# Fitting a nanobody to the toxin ParE1

The binding site on the bacterial toxin ParE1 poses a problem of mixed chemistry. Leucines and aromatic rings lie among lysines and glutamines, on a surface built from both strands and helices. A binder must cover the nonpolar patches while leaving the neighboring polar groups with water or a suitable partner.

The target sequence is: MHKSKYKLSKLAQAHLHKIKNYTVINFSQMQWNSYKDTLLTGFQMLAENPAVGRSCNDIYQNGFYFPIGKHTAYFTKEDGFILVVAVLGQSQLPQNHLR

The starting nanobody is: QVQLVESGGGSVQAGGSLRLSCAASGNTLSSYALGWFRQAPGKEREGVAALYSGFGATYYADSVKGRFTVSLDNAKNTVYLQMNSLKPEDTALYYCAAAEYWVGPFTYEEGDIDYWGQGTQVTVSA

Computed backbone of the complex, before any changes:
């Protein structure tokens, strides 16, 4: 059976790198391993259930968002996959971080 | 442009171990999502393991979890696949692969891969 896919944009990959660095520096590698699994599992859930995303069309045309852990995933719905365009802390303003 | 060259394949008895290496030239591997794929005779190529060092993501196919470990040595620009507790069903041509973007779950279609190696044969005897 074909599994639904997610793809991370370069910006989203950079955001995950920043979250990793913050987590390892302020907590531990073990904490990052756990939180990374939370984030990746969340992206997979969104790929399988993209309708749970809320529209953020006023910020990013045809964009959607959903909270995962302490962050919010921003994504678009594509043909056969979702594209995660950003992963932002819930106090960050998305229009300052979306490109 | 990246060129990938696998090595370390060979014949081993069931229960044995091998370590595959994939050396890269042309660019640094740390910028890529890295994967190992395998193809047994008469079967389609399947993903085995993946790594993206940028945020430390790894993935393993269920058939190899606990037995195989993927790793990257940045200084040598080389990705490794440590294969332990080998079984006859692990017999295949093993390919190193690199992609610009992480795709989950790790079920890359061939079109998602930007660079392939030429393969190294692993044969596991009963």
């Amino acid at each position: 059976m074909h599994k639904s896919k997610y793809k991370l944009s370069k910006l989203a990959q950079a955001h995950l790198h920043k979250i990793k660095n913050y987590t390892v520096i302020n907590f531990s590698q073990m904490q990052w391993n756990s939180y990374k699994d939370t984030l990746l599992t969340g992206f997979q859930m969104l790929a399988e259930n993209p309708a749970v995303g809320r529209s953020c069309n006023d910020i990013y045309q045809n964009g959607f968002y959903f909270p995962i852990g302490k962050h919010t995933a921003y994504f678009t719905k594509e043909d056969g996959f979702i594209l995660v365009v950003a992963v932002l802390g819930q106090s960050q303003l998305p229009q300052n971080h979306l490109r | 442009q990246v060129q990938l060259v696998e090595s370390g394949g060979g014949s081993v008895q069931a229960g044995g171990s091998l370590r595959l290496s994939c050396a890269a030239s042309g660019n640094t591997l740390s910028s890529y999502a890295l994967g190992w794929f395998r193809q047994a005779p008469g079967k389609e190529r399947e993903g085995v393991a993946a790594l993206y060092s940028g945020f430390g993501a790894t993935y393993y196919a269920d058939s190899v979890k606990g037995r195989f470990t993927v790793s990257l040595d940045n200084a040598k620009n080389t990705v490794y696949l440590q294969m332990n507790s080998l079984k006859p069903e692990d017999t295949a041509l093993y390919y190193c692969a690199a992609a610009e973007y992480w795709v989950g779950p790790f079920t890359y279609e061939e079109g998602d891969i930007d660079y392939w190696g030429q393969g190294t044969q692993v044969t596991v005897s009963a």

Residues are numbered sequentially along each chain, not by an antibody scheme. All structures and binding outcomes here are predictions drawn from modeled interfaces, not measurements. Each mutant is made from, and compared with, the parent, meaning the best design so far.

At the start, the binder's CDR2 loop lies against the target's helices, while CDR3 makes backbone hydrogen bonds to the strand bearing the target's Tyr6 and Leu8.

## A57M

Given A57M, predicted binding drops. The binder's Ala57, in CDR2, only grazes the target's Lys36 and Leu40, and with methionine there the model finds no reliable pose. The longer side chain may lack room beside the helix.

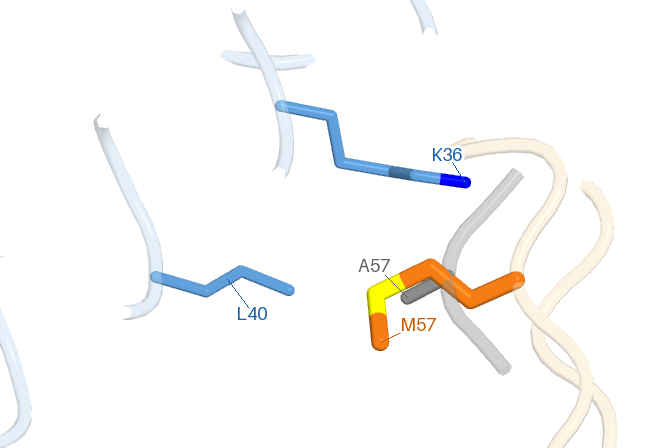
A57M beside the target's Lys36 and Leu40, with the old side chain gray, the new one orange and target residues blue. In every panel, a dashed line is a polar contact in that particular model; the description keeps to bonds found in a majority of the models.

## G104Y

With G104Y, computed affinity increases relative to the parent. The binder's Gly104, in CDR3, offers a backbone hydrogen bond to the target's Tyr6. Tyrosine keeps that bond and lays its ring against Tyr6 and Gln44, while the binder's Pro105 gives up Gln44. The ring probably covers surface that glycine leaves bare. This mutant becomes the parent.

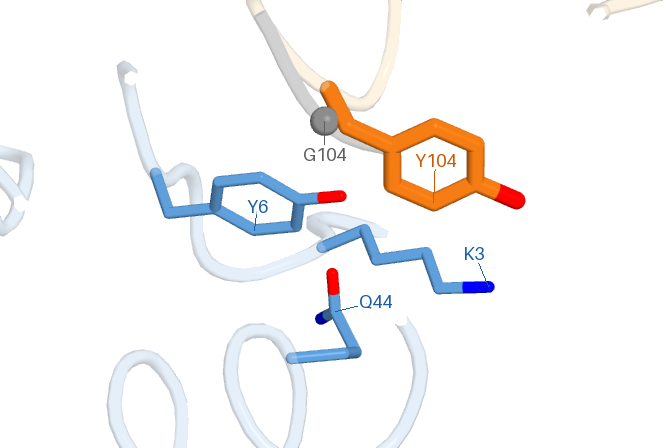
G104Y with the target's Lys3, Tyr6 and Gln44.

## Y104V

Y104V makes predicted binding deteriorate sharply. The ring that meets the target's Tyr6 and Gln44 is gone, and no dependable pose emerges. Since glycine supports a pose here, lost bulk is an incomplete explanation; valine's branching next to the backbone may also fit poorly.

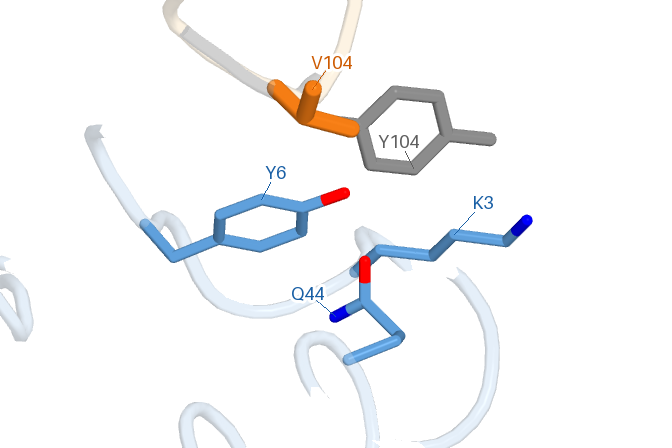
Y104V with the target's Lys3, Tyr6 and Gln44.

## Y104L

The Y104L mutant may well bind far less tightly than the parent, by prediction. Leucine only brushes the target's Tyr6, without the backbone bond. The binder's Phe55 and Trp102 also lose contacts with the target's Gln13, as Tyr101 does with Lys10. The position seems to suit a flat ring better than a branched aliphatic group.

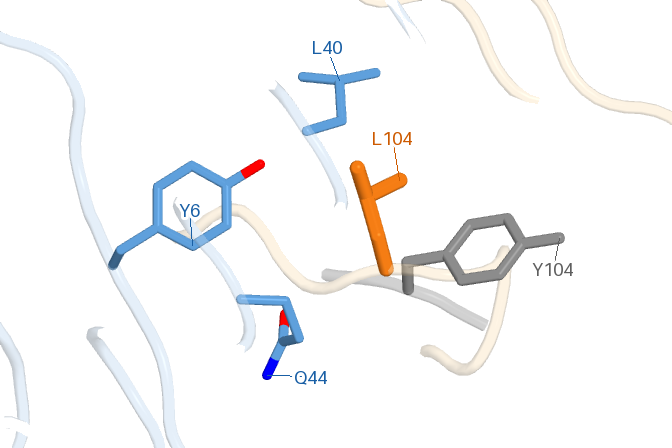
Y104L with the target's Tyr6, Leu40 and Gln44, the old binder superposed on the new pose.

## P105V

Predicted binding falls steeply with P105V. The binder's Pro105 rests on the target's Lys3 and Lys5, whereas the valine mutant has no trustworthy pose. Proline restricts the backbone, so it may hold the preceding residues in position along the target's strand.

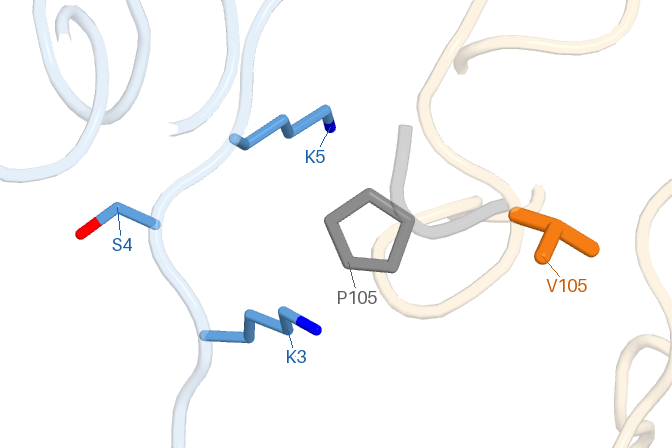
P105V overlaid on the earlier pose, with the target's Lys3, Ser4 and Lys5.

## Y52F+F55T+Y101L

For Y52F+F55T+Y101L, computed affinity is greatly decreased. In the parent, Tyr52 touches the target's Gln13, Phe55 sits against Leu8, Gln13, Leu16 and Trp32, and Tyr101 meets Ser9 and Lys10. The mutant cannot be placed with confidence. Removing the well-surrounded Phe55 ring is a plausible cause, but the edits are not separated.

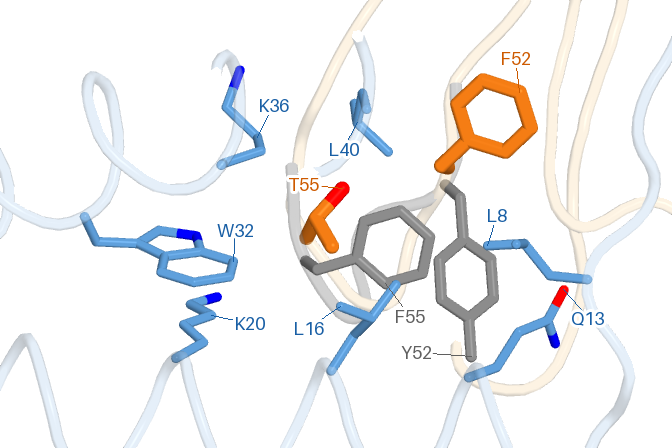
F55T and Y52F overlaid on the earlier pose, with target residues including Leu8, Gln13, Leu16 and Trp32.

## W102E

W102E improves predicted binding over the parent. The binder's Trp102 lies on the target's Tyr6 and Leu8 and hydrogen-bonds through its backbone to Leu8 and Gln13. Glutamate keeps the Leu8 bond and packs against Gln13.

Meanwhile the binder's Phe55 gains the target's Lys36, Leu39 and Leu40, giving up Gln13 and a backbone bond to Trp32, and Tyr101 leaves Lys10. The glutamate forms no salt bridge, so the gain may come from removing a bulky indole and letting Phe55 settle between the helices. W102E is carried forward.

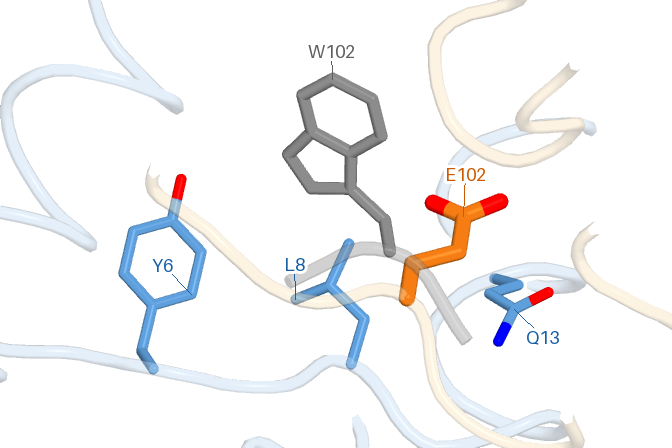
W102E with the target's Tyr6, Leu8 and Gln13.

## E100R

The model suggests that E100R may well bind less tightly than the parent. Like the binder's Glu100, arginine lies against the target's Lys10 and keeps a backbone hydrogen bond to Gln13. The contacts do not explain the loss, though placing a positive charge beside lysine is a likely cost.

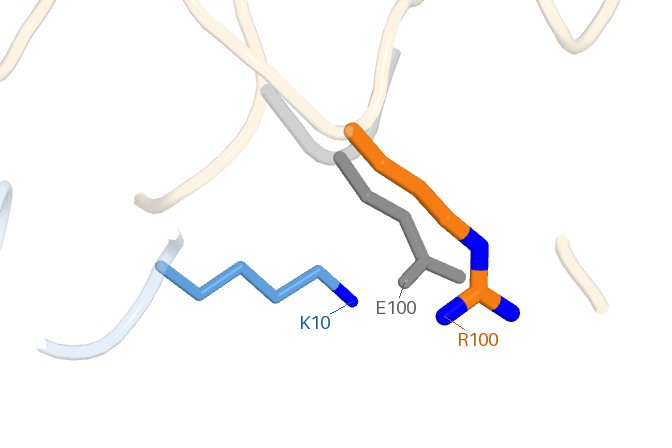
E100R beside the target's Lys10.

## G54S

Given G54S, predicted binding stays about level. The binder's Gly54 skims the target's Gln13, Leu16 and His17. Serine packs against Leu16, but the adjacent Phe55 loses the target's Phe43, and the two changes may cancel. The parent is retained.

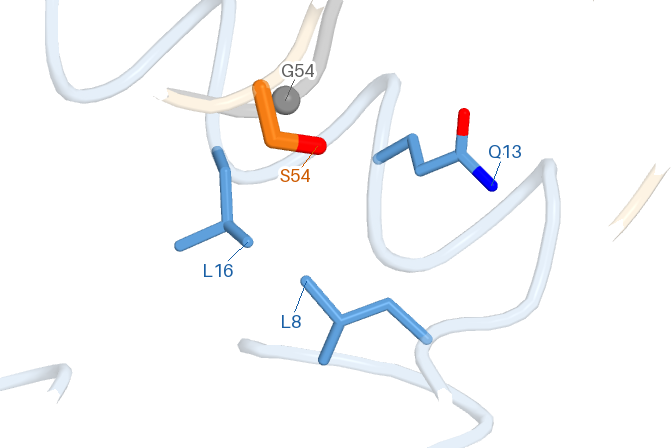
G54S with the target's Leu8, Gln13 and Leu16.

## Y101E

With Y101E, computed affinity roughly matches the parent's. The binder's Tyr101 covers the target's Lys7, Ser9 and Leu83. Glutamate keeps Lys7 and Leu83 and adds a salt bridge to Lys7, which may only repay the lost ring surface and the cost of shedding water. The edit is not kept.

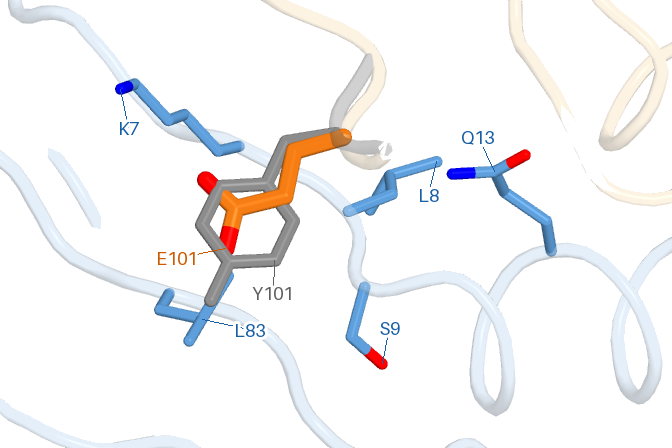
Y101E with target residues including Lys7, Ser9 and Leu83.

## Y32F+S53H+V103L

Y32F+S53H+V103L causes a large deterioration in predicted binding. The binder's residue 32, in CDR1, stays marginal to the target's Lys10, and Leu103 meets Lys5 and Lys7 as valine does. His53, however, lacks serine's hydrogen bond to the target's Gln13.

The binder's Glu100 also loses its Gln13 bond and its packing on Lys10, although new backbone bonds reach that lysine, and Glu109 replaces Asp112 as the partner of the target's Lys5. Disruption around Gln13 may matter, but no single edit can be blamed.

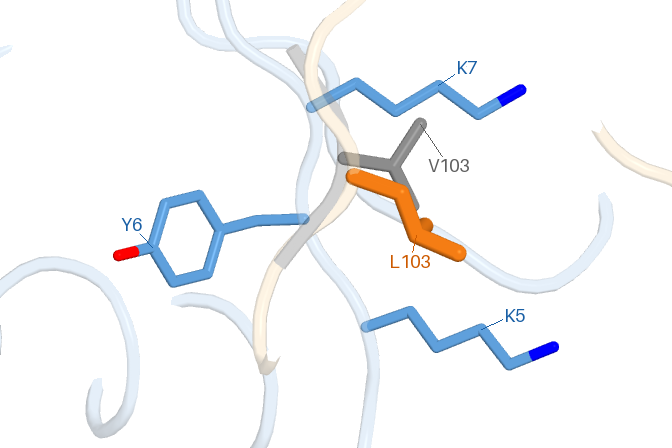
V103L with the target's Lys5, Tyr6 and Lys7.

## E100H

E100H is predicted to bind much less tightly than the parent. The binder's Glu100 contacts the target's Lys10 and Gln13, but histidine yields no credible pose. Like arginine, it removes the negative charge near Lys10, and its rigid ring may be harder to accommodate.

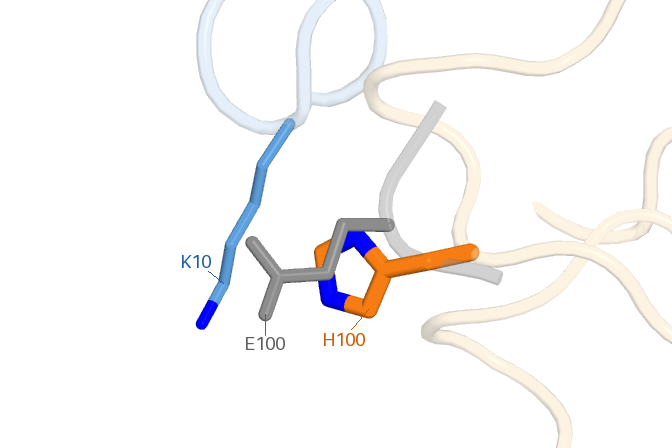
E100H beside the target's Lys10.

## V103G

Predicted binding plunges with V103G. The binder's Val103 packs against the target's Lys5 and Lys7, and with glycine the model cannot settle on a pose. Valine probably both covers the lysines' hydrocarbon stems and keeps the backbone extended between the hydrogen-bonding residues on either side.

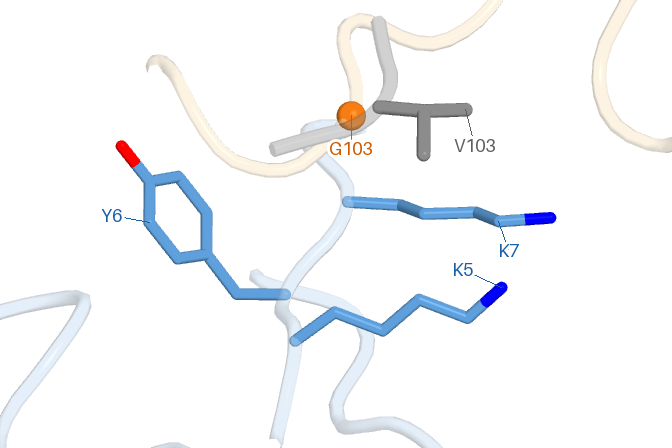
V103G with the target's Lys5, Tyr6 and Lys7.

## Y101T

For Y101T, computed affinity is about the same as the parent's. Threonine retains the target's Lys7 but loses Ser9 and Leu83. Together with the glutamate result, this suggests that the binder's tyrosine ring contributes little here. The parent stays.

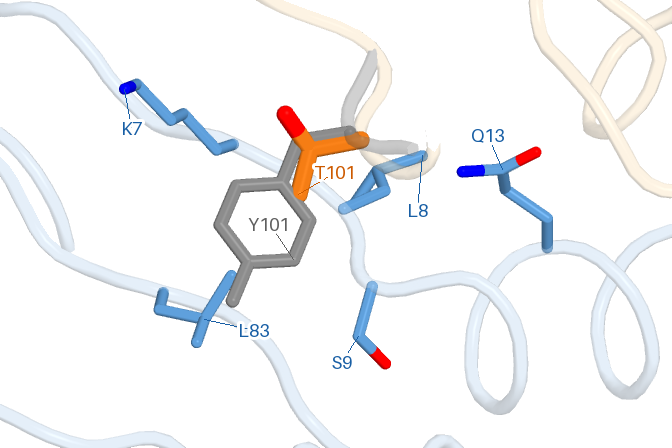
Y101T with target residues including Lys7, Ser9 and Leu83.

## A57S+Y101L+G111S

A57S+Y101L+G111S improves on the parent's predicted binding. The binder's Leu101 keeps the target's Lys7 and Leu83 but not Ser9. Ser57 lightly touches the target's Lys36, where alanine has no steady contact, and residue 111 makes none before or after. The binder's Asp112 loses its salt bridge to Lys5.

Leucine suits a nonpolar patch, but these contacts neither explain the gain nor assign it to one edit. All three pass into the new parent.

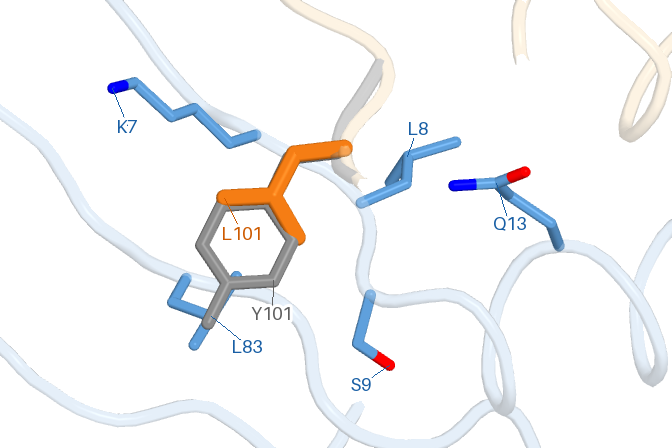
Y101L with target residues including Lys7, Ser9 and Leu83.

## G54S+L101E+F106G

By prediction, G54S+L101E+F106G may well bind less tightly than the parent. The binder's Ser54 trades a backbone bond with the target's His17 for packing on Leu16, and Ser53 loses its bond to Gln13. Glu101 keeps Lys7 but leaves Leu83. New links from the binder's Ser31 to Lys10 and Asp112 to Lys5 evidently do not compensate. Residue 106 has no steady target contact in either form, though the phenylalanine could support the loop's shape.

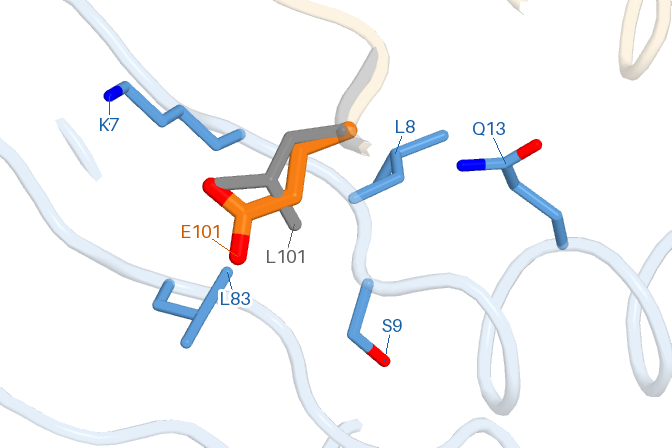
L101E with target residues including Lys7, Ser9 and Leu83.

## G54S on the updated parent

Given G54S alone, predicted binding is essentially unchanged. The binder again gains the target's Leu16 while losing the bonds to His17 and Gln13. The preceding decline therefore probably involves L101E, F106G or the combination. Glycine is retained.

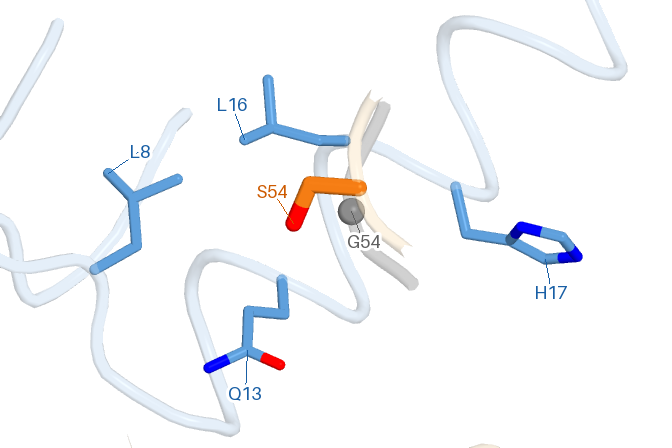
G54S with the target's Leu8, Gln13, Leu16 and His17.

## S53P+L101E+Y108A

With S53P+L101E+Y108A, computed affinity decreases. The binder's Pro53 cannot supply serine's hydrogen bond to the target's Gln13, and Gly54 loses its bond to His17. Glu101 keeps Lys7 and Leu83 and forms a salt bridge with Lys7, while Asp112 regains Lys5. Residue 108 has no steady target contact either way. The added charge pairs seem insufficient, but the responsible edit remains uncertain.

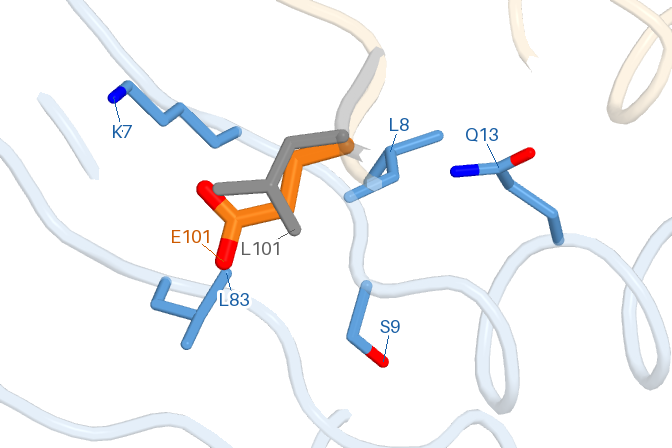
L101E with target residues including Lys7, Ser9 and Leu83.

## F55S

F55S makes predicted binding deteriorate severely. The binder's Phe55 nestles among the target's Leu16, Trp32, Lys36, Leu39, Leu40 and Phe43, and the serine mutant has no convincing pose. A small polar group presumably leaves this hydrophobic pocket unfilled, consistent with the earlier mutant carrying threonine here.

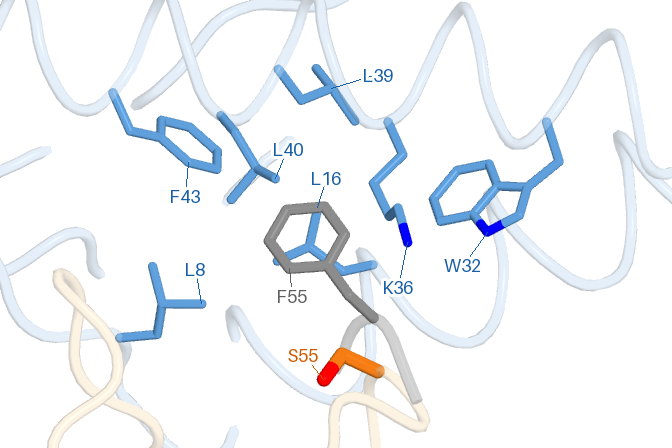
F55S overlaid on the earlier pose, with target residues including Leu16, Trp32, Leu39, Leu40 and Phe43.

## The resulting design

The best design overall is A57S+Y101L+W102E+G104Y+G111S. It has a confidently modeled interface and is predicted to bind far better than the starting nanobody.

Its sequence is: QVQLVESGGGSVQAGGSLRLSCAASGNTLSSYALGWFRQAPGKEREGVAALYSGFGSTYYADSVKGRFTVSLDNAKNTVYLQMNSLKPEDTALYYCAAAELEVYPFTYEESDIDYWGQGTQVTVSA

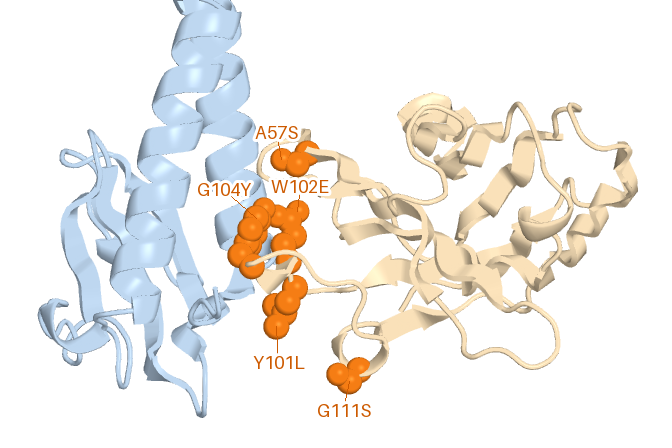
The final complex, with the target pale blue, the binder pale orange and side chains that differ from the start shown as orange spheres.

## What ParE1 wants from a binder

The predictions favor aromatic anchors in both contacting loops. The binder's Phe55 fills the pocket between the target's helices, and Tyr104 ends up against the target's Tyr6, Leu8 and Leu40. Along the strand, they favor backbone hydrogen bonds from binder residues 102 and 104, with glutamate rather than tryptophan at 102, valine at 103 and proline at 105.

Around this core, the models prefer the binder's Glu100, which forms a salt bridge with the target's Lys10 in the final design, and retain Ser53 beside Gln13. Binder position 54 accepts glycine or serine, and 101 tolerates varied side chains, with no clear benefit from a salt bridge there.

The predictions disfavor small polar residues at binder position 55, methionine at 57, arginine or histidine at 100, glycine at 103, valine or leucine at 104, and valine at 105.